The patch this nanobody covered on its target, a phage-related protein from Enterobacterales, was mainly a proline-containing loop running into a beta strand, with the target's N terminus and a lysine from another strand nearby.

Target sequence: MVIKDIDWRGSSLKDLRDFPTDARKRAGYELEQIQHGLPPTQWKSVSDWGAGVVEIKLDVFAGTFRVIYLAKFDEAIYILHCFAKKKQQTSPKDISIIKSRYAQIVRERHRRENEKGCY

Starting nanobody: EVQLVESGGGLVQPGRSLTLSCAASGFTIGNNVSTWYRQAPGKQRELVAFIFGGRINYADSVKGRFTISRDNAKNSIYLQMNSLRPEDTALYYCAAAGRVAPGSNEYMLYWGQGTQVTVSS

Computed backbone of the complex, before any changes:
């Protein structure tokens, strides 16, 4: 099996490391599954935030947490945002972070294609 | 109610074949991920195969001998196991992703209870 590398965007790795221990361990398990091309245990498709964007649901004893990822590109699994969920709806701040990091990945990929290929 | 029900396990001699089936009810498999796992006594559960859209993958230990397939009309997943070996002895589980409710954009990986495969001379 091919194992995809993880590309951590912005503060996402630090934010995950700041999760309580049970949330961190659960996130590690779920990310390992995704690296092997498998889905997480429970997720939500959130394509309004970016095509192919997925929300991993981490409901543990310490609380409710989310990891937002993008795996549709072959080079990596992009981790867009990691956060504690305090309300039923994802906050506008968290959504803005996700959309911004998604857009940056798309722009970076377009630049790489143009720089590597002939115009 | 959501169910995944495995069938087709049994006792077979080495070198023989079995076909496992996994029927889903209460949700639609569609093009979502479908997976076979196995667990031998005293061992951790291991991935055997998965199908996700048009992508298929196998564990190295079964590649070339096992084939995963899906029949969307029957909402079912299959595992064809050829050239069976004693080390293939395990409880085989299917797992399949589906929406938590019709029209939901939320998905869950559902699990079956397993079907026993025993390969011995």
């Amino acid at each position: 099996m091919v194992i995809k590398d993880i590309d951590w965007r912005g503060s996402s790795l630090k934010d995950l490391r700041d999760f309580p221990t049970d949330a961190r361990k659960r996130a590690g398990y779920e990310l390992e599954q995704i690296q092997h091309g498998l889905p997480p245990t429970q997720w939500k498709s959130v394509s309004d935030w970016g095509a192919g964007v997925v929300e991993i649901k981490l409901d543990v004893f310490a609380g409710t947490f989310r990891v937002i990822y993008l795996a549709k590109f072959d080079e990596a699994i992009y981790i867009l945002h990691c956060f504690a969920k305090k309300k039923q709806q994802t906050s506008p701040k968290d959504i803005s972070i996700i959309k911004s990091r998604y857009a940056q990945i798309v722009r970076e990929r377009h630049r790489r294609e143009n720089e590597k290929g002939c115009y | 109610e959501v169910q995944l029900v495995e069938s087709g396990g049994g006792l077979v001699q080495p070198g023989r074949s079995l076909t496992l089936s996994c029927a889903a009810s209460g949700f639609t498999i569609g093009n979502n991920v479908s997976t076979w796992y196995r667990q031998a006594p005293g061992k951790q559960r291991e991935l055997v195969a998965f199908i996700f859209g048009g992508r298929i993958n196998y564990a190295d230990s079964v590649k070339g001998r096992f084939t995963i397939s899906r029949d969307n009309a029957k909402n079912s997943i299959y595992l064809q196991m050829n050239s069976l070996r004693p080390e293939d002895t395990a409880l085989y589980y299917c797992a399949a992703a589906g929406r938590v409710a019709p029209g939901s954009n939320e998905y869950m990986l559902y699990w079956g209870q397993g079907t026993q495969v025993t390969v011995s001379s």

All structures and outcomes here are computed predictions, plausible but never checked by measurement. Numbering is sequential along each chain and follows no antibody scheme. Residues belong to the binder unless marked as the target's.

At the start, Y107 and L109 in CDR3 made backbone hydrogen bonds with target W43 and T41, while E106 formed a salt bridge with target K57. V33 in CDR1 and F50 in CDR2 rested on the target loop. Each mutant was built on the best design so far, the incumbent, and compared with it.

The first mutant swapped V to F at position 33 and M to R at position 108. V33 had rested on target P39, while M108 in CDR3 only grazed the target strand. This variant was predicted to bind more strongly and became the incumbent. F33 reached target L38 as well as P39, and R108 lay against target Q42, although framework Y37 lost its hydrogen bond to target Q33. Wider coverage of the nonpolar loop may have helped, but either swap could be responsible.

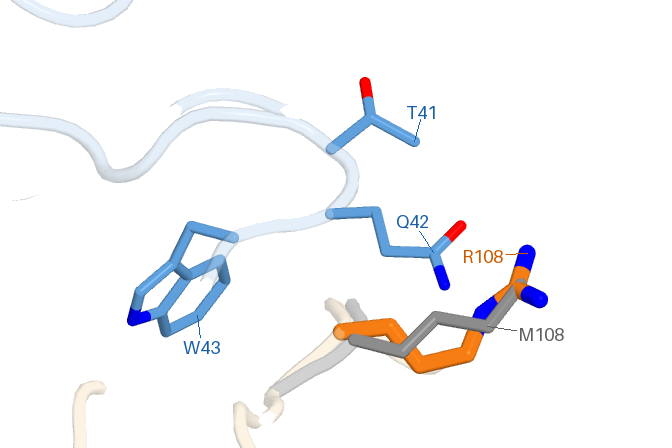
M to R at position 108 beside target T41, Q42 and W43, with the old side chain gray, the new one orange and target residues blue. Here and below, any dashes link polar atoms that lie close in one sampled model; the description keeps to bonds found in a majority of the models.

Next came I to L at position 29, F to K at position 52 and Y to K at position 107. I29 in CDR1 had no lasting contact, F52 in CDR2 touched target G37 and P39, and Y107 lay against target W43. The modelled verdict was a gain, and all three swaps were carried forward. K107 kept the tyrosine's backbone bond and packing, L29 and K52 made no steady contact, and L109 picked up target P39. Other contacts were lost, leaving no clear explanation for the gain.

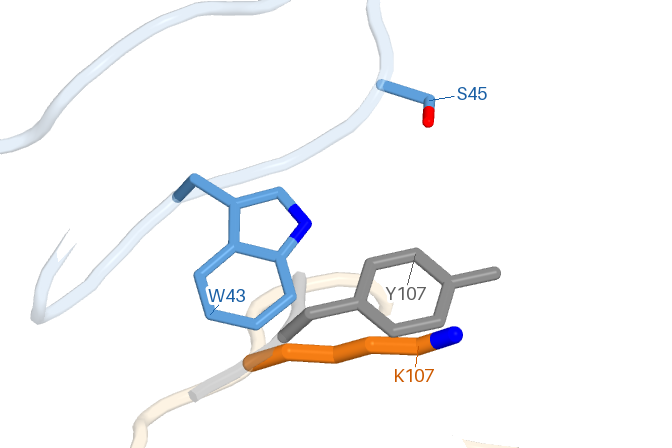
Y to K at position 107, with target W43 and S45.

Another mutant combined F to Y at position 33, V to L at position 100 and K to V at position 107. F33 had covered target L38 and P39, V100 in CDR3 brushed target Q42, and K107 paired with target W43. In the model, these swaps seemed to hurt binding badly. Y33 traded target L38 for W43, while L100 and V107 kept the old contacts. The added hydroxyl or the branched valine may have fitted poorly.

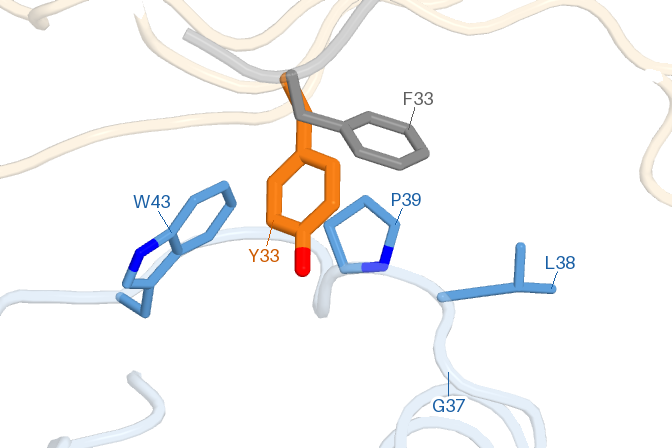
F to Y at position 33, with target G37, L38, P39 and W43.

N to S at position 105 and R to K at position 108 replaced CDR3 residues that respectively touched target K44 and hydrogen-bonded to target Q42. Predicted affinity was essentially unaltered, so the incumbent stayed. S105 still met target K44, and K108 touched target Q42 without the hydrogen bond, suggesting that this bond was dispensable.

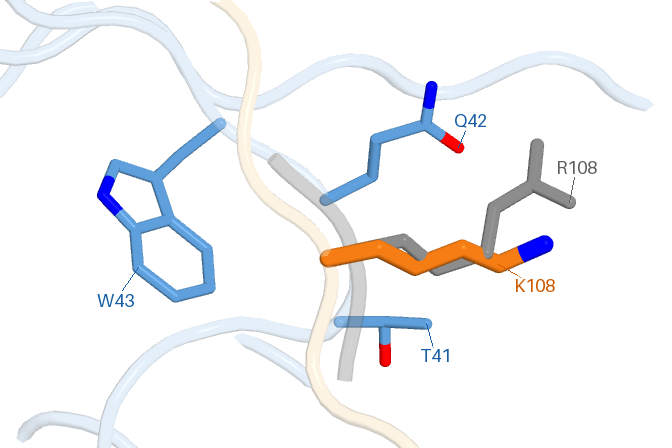
R to K at position 108, with target T41, Q42 and W43.

F to L at position 33 and K to R at position 107 changed the ring on target L38 and P39 and the lysine on target W43. Predicted recognition of the target was far poorer than the incumbent's. The model found no reliable binding arrangement, so there were no new contacts to interpret. Losing the ring was a possible cause, though it was not isolated.

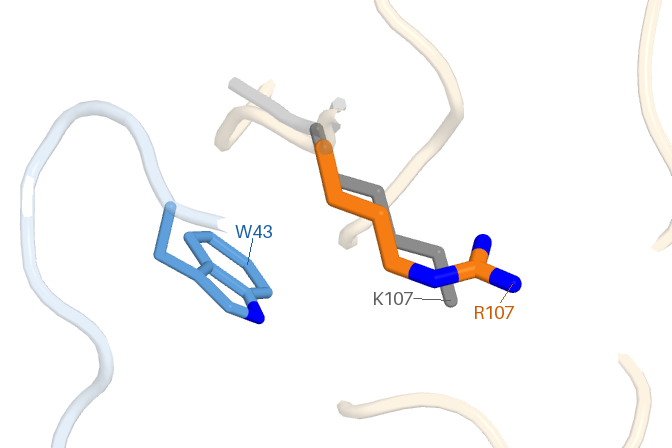
K to R at position 107, with target W43.

The next mutant carried N to F at position 105, E to N at position 106 and R to W at position 108. N105 had touched target K44, E106 and R108 had hydrogen-bonded to target Q42, and E106 had also paired with target K57. This variant was computed to be a much weaker binder. Its placement on the target was uncertain, but removing the acid or adding bulky rings could have unsettled CDR3.

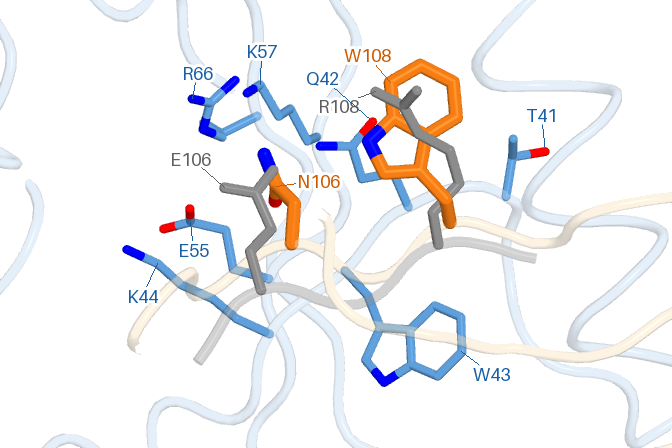
E to N at position 106 and R to W at position 108, laid onto the earlier design's pose near target Q42, K44 and K57.

V to A at position 100, R to Q at position 108 and L to Y at position 109 followed. V100 had brushed target Q42, R108 had bonded to it, and L109 had sat against target P39 and T41. The computed verdict was a loss. Q108 and Y109 preserved their predecessors' interactions, but A100 lost touch with the target and E106 stopped packing against target Q42. Looser packing there was one possible reason.

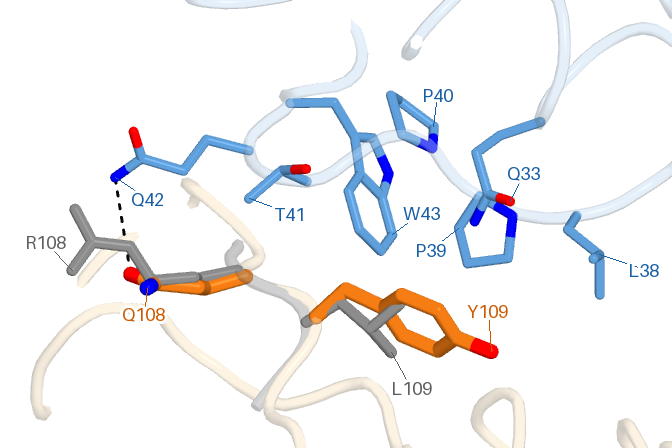
L to Y at position 109 and R to Q at position 108, with target residues including P39, T41 and Q42.

Then came T to L at position 35 in CDR1 and A to V at position 97 in CDR3. T35 had made no persistent contact, and A97 had touched target W43. The pair seemed to help predicted binding greatly, and this mutant became the incumbent. Both new side chains reached target P39, V97 retained target W43, and F50 regained target L38. The larger nonpolar groups probably filled space around the proline, although their separate contributions were unknown.

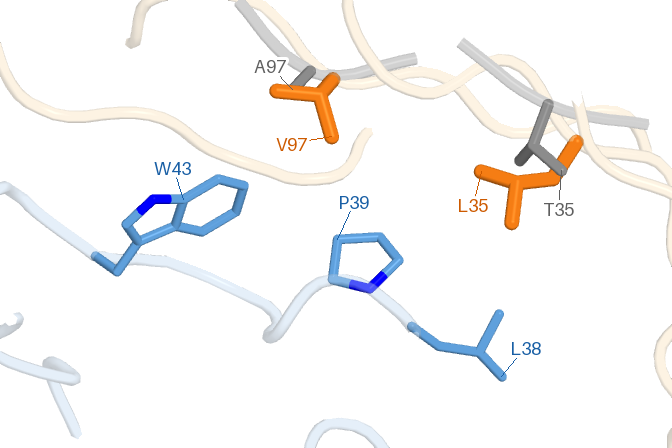
A to V at position 97 and T to L at position 35, with target L38, P39 and W43.

E to S at position 106 came with R to Y at position 108. E106 had engaged target Q42, K44 and K57, and R108 had bonded to target Q42. Expected affinity was compromised. S106 only skimmed target W43 and K44, while Y108 lay on target T41 and Q42. Serine is short and uncharged, so the missing salt bridge was a likely contributor.

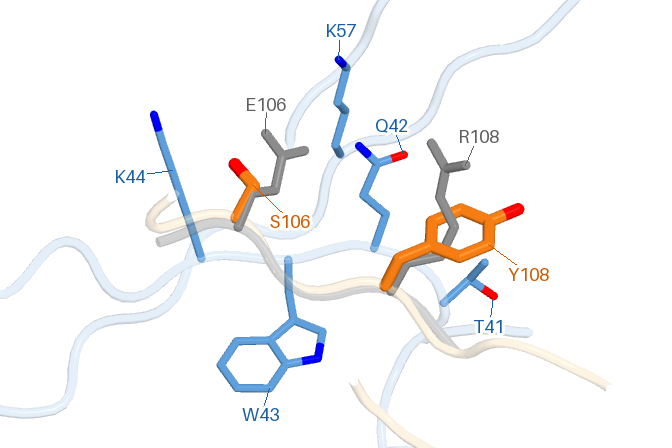
E to S at position 106 and R to Y at position 108, with target T41 through K44 and K57.

Another mutant swapped E to R at position 106, R to H at position 108 and L to I at position 109. These residues had supplied the bridge to target K57, hydrogen bonds to target Q42 and packing against target P39 and T41. Modelled recognition was far poorer than the incumbent's. R106 found a salt bridge with target E55 but sat close to target K44, K57 and R66, whose positive charges probably repelled it. H108 made no hydrogen bond to target Q42, and I109 lost target P39.

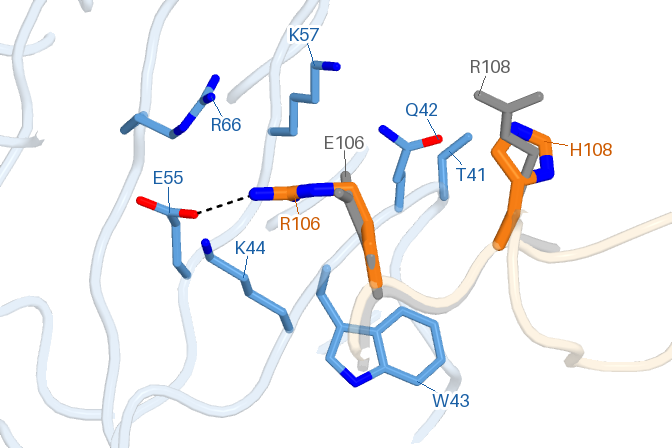
E to R at position 106 and R to H at position 108, with target residues including K44, E55, K57 and R66.

K to Y at position 107 and R to K at position 108 altered the partners of target W43 and Q42. This variant was predicted to bind about as well as the incumbent and was not kept. Y107 preserved the backbone bond and packing with target W43, and K108 still touched target Q42. An aromatic ring and lysine's long carbon chain apparently served similarly against the tryptophan.

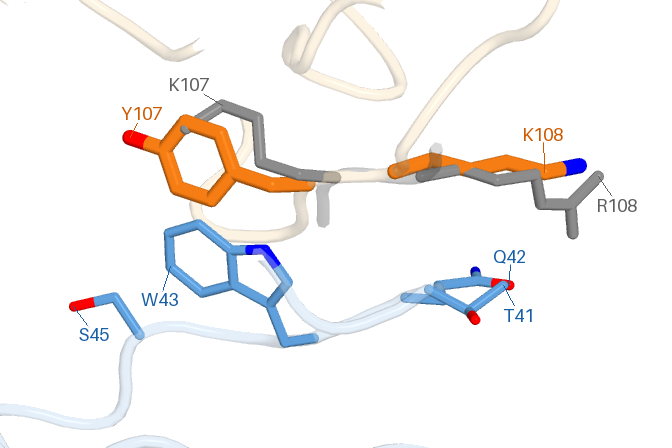
K to Y at position 107 and R to K at position 108, with target T41, Q42, W43 and S45.

Next were F to I at position 33, E to D at position 106 and K to M at position 107. F33 had covered target L38 and P39, E106 had spanned target Q42, K44 and K57, and K107 had met target W43. The predicted verdict was a large loss. M107 kept its contacts, but I33 missed target L38, and D106 lost target Q42 despite retaining the salt bridge. Shorter reach at either site may have been costly.

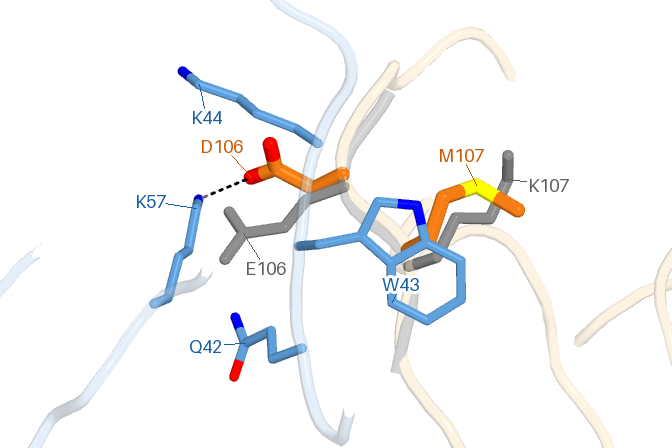
E to D at position 106 and K to M at position 107, with target Q42, W43, K44 and K57.

K to F at position 107 and R to H at position 108 again changed the residues lying on target W43 and Q42. The swaps seemed not to matter for modelled binding. F107 held the same contacts as lysine, and H108 touched target Q42 without hydrogen bonding, further suggesting some tolerance at both positions.

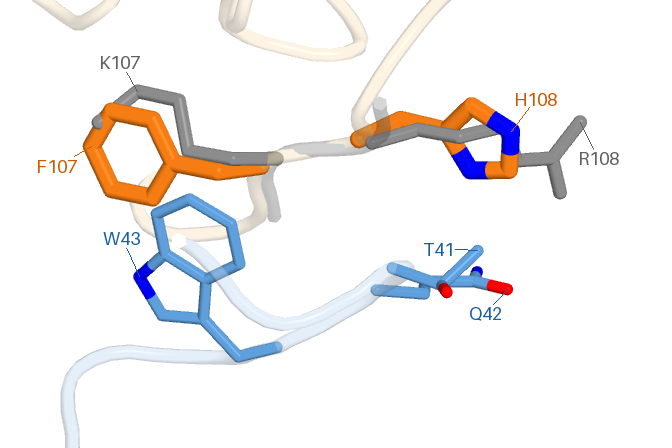
K to F at position 107 and R to H at position 108, with target T41, Q42 and W43.

V to H at position 100 and K to M at position 107 replaced side chains resting on target Q42 and W43, respectively. Predicted affinity was reduced. M107 behaved like the lysine, but H100 only grazed target Q42, and R108 stopped packing there. That hinted at the histidine without excluding the methionine.

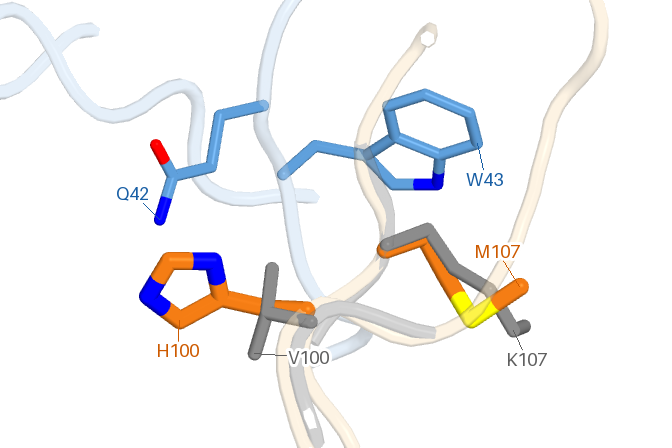
K to M at position 107 and V to H at position 100, with target Q42 and W43.

The following mutant joined N to L at position 57, K to L at position 107 and L to T at position 109. N57 in CDR2 had skimmed target M1, K107 had lain on target W43, and L109 had touched target P39 and T41. Computed recognition was about equal to that of the incumbent, which stayed. L57 settled against target M1, and L107 kept the lysine's contacts. T109 gave up leucine's packing but kept its backbone bond to target T41 and added a hydrogen bond to the backbone of target P40. The new contacts may have offset the lost ones.

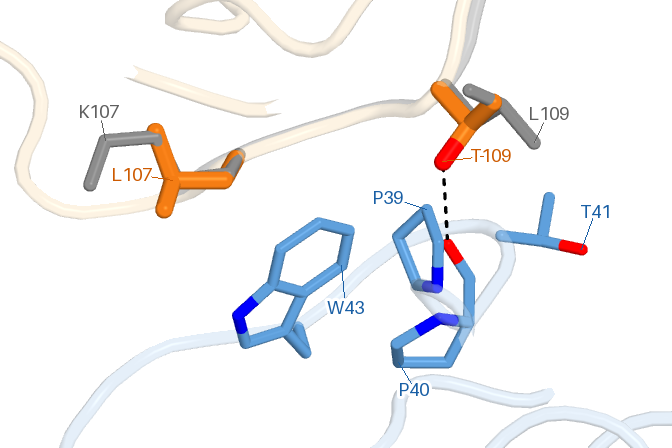
L to T at position 109 and K to L at position 107, with target P39, P40, T41 and W43.

V to H at position 100 was then paired with K to I at position 107, again changing partners of target Q42 and W43. This variant was predicted to be a far weaker binder than the incumbent. I107 kept its hold on target W43, but H100 had no stable contact, E106 lost packing and R108 lost its hydrogen bond. Only position 107 differed from the earlier H100 mutant, so isoleucine appeared less suitable than methionine in this setting. Branching next to the backbone may have disturbed its neighbours, which would also fit the V107 mutant.

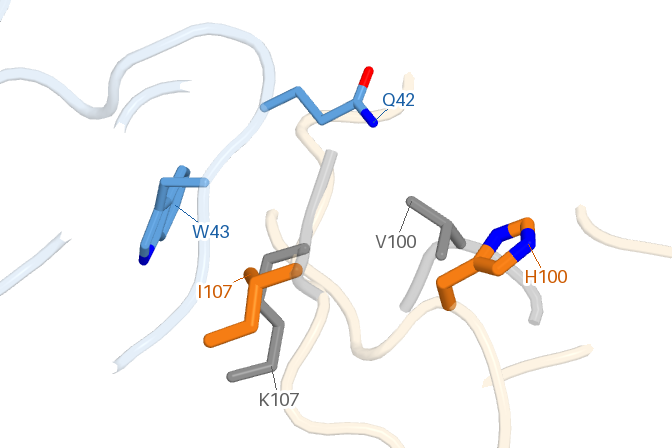
K to I at position 107 and V to H at position 100, with target Q42 and W43.

Another mutant carried L to T at position 35, V to A at position 97 and R to K at position 108. L35 and V97 had both touched target P39, V97 had also met target W43, and R108 had bonded to target Q42. The modelled verdict was a large loss. T35 and A97 no longer reached the proline, F50 lost target L38, and K108 only brushed the strand. Since K108 had appeared in two neutral mutants, the lost packing around target P39 was the likelier cause, and new contacts with target M1 did not make up for it.

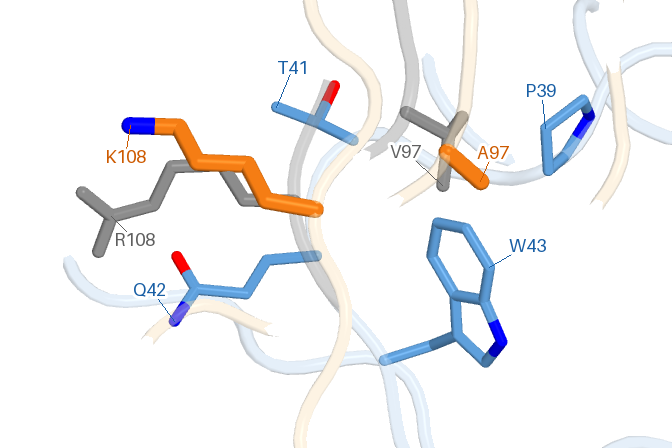
R to K at position 108 and V to A at position 97, with target P39, T41, Q42 and W43.

The best design overall was the mutant that introduced L35 and V97, on top of the inherited L29, F33, K52, K107 and R108. It was predicted to bind far better than the starting nanobody, with a confidently modelled interface.

Final nanobody: EVQLVESGGGLVQPGRSLTLSCAASGFTLGNNFSLWYRQAPGKQRELVAFIKGGRINYADSVKGRFTISRDNAKNSIYLQMNSLRPEDTALYYCAAVGRVAPGSNEKRLYWGQGTQVTVSS

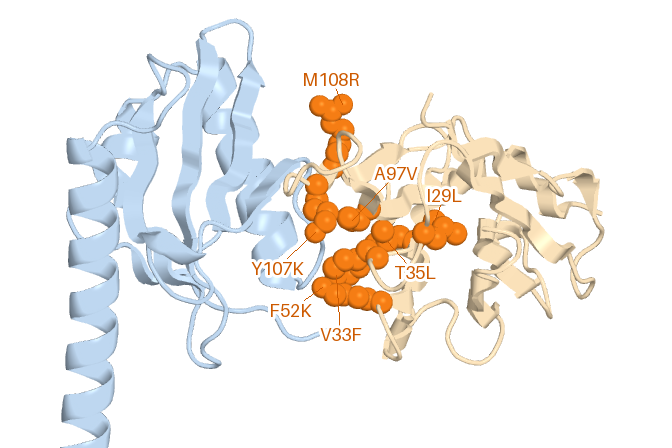
The whole final complex, with the target pale blue, the binder pale orange and side chains that differ from the start as orange spheres.

The predictions favored nonpolar cover over target L38, P39 and W43, supplied by F33, L35 and V97 with support from L47 and F50. Enlarging positions 35 and 97 together gave the clearest gain. Every mutant that replaced F33 fared far worse, though each carried other swaps.

Along the target strand, they favored backbone pairing through positions 107 and 109, plus a glutamate at 106, long enough to reach both target Q42 and K57. Position 107 accepted lysine, leucine, phenylalanine or tyrosine, position 108 arginine, lysine or histidine, and position 109 leucine or threonine. No mutant that replaced V100 matched the incumbent. The things to avoid, judging from combined swaps, were small side chains at 35 and 97, a shorter, neutral or positive residue at 106, and beta-branched residues or possibly arginine at 107.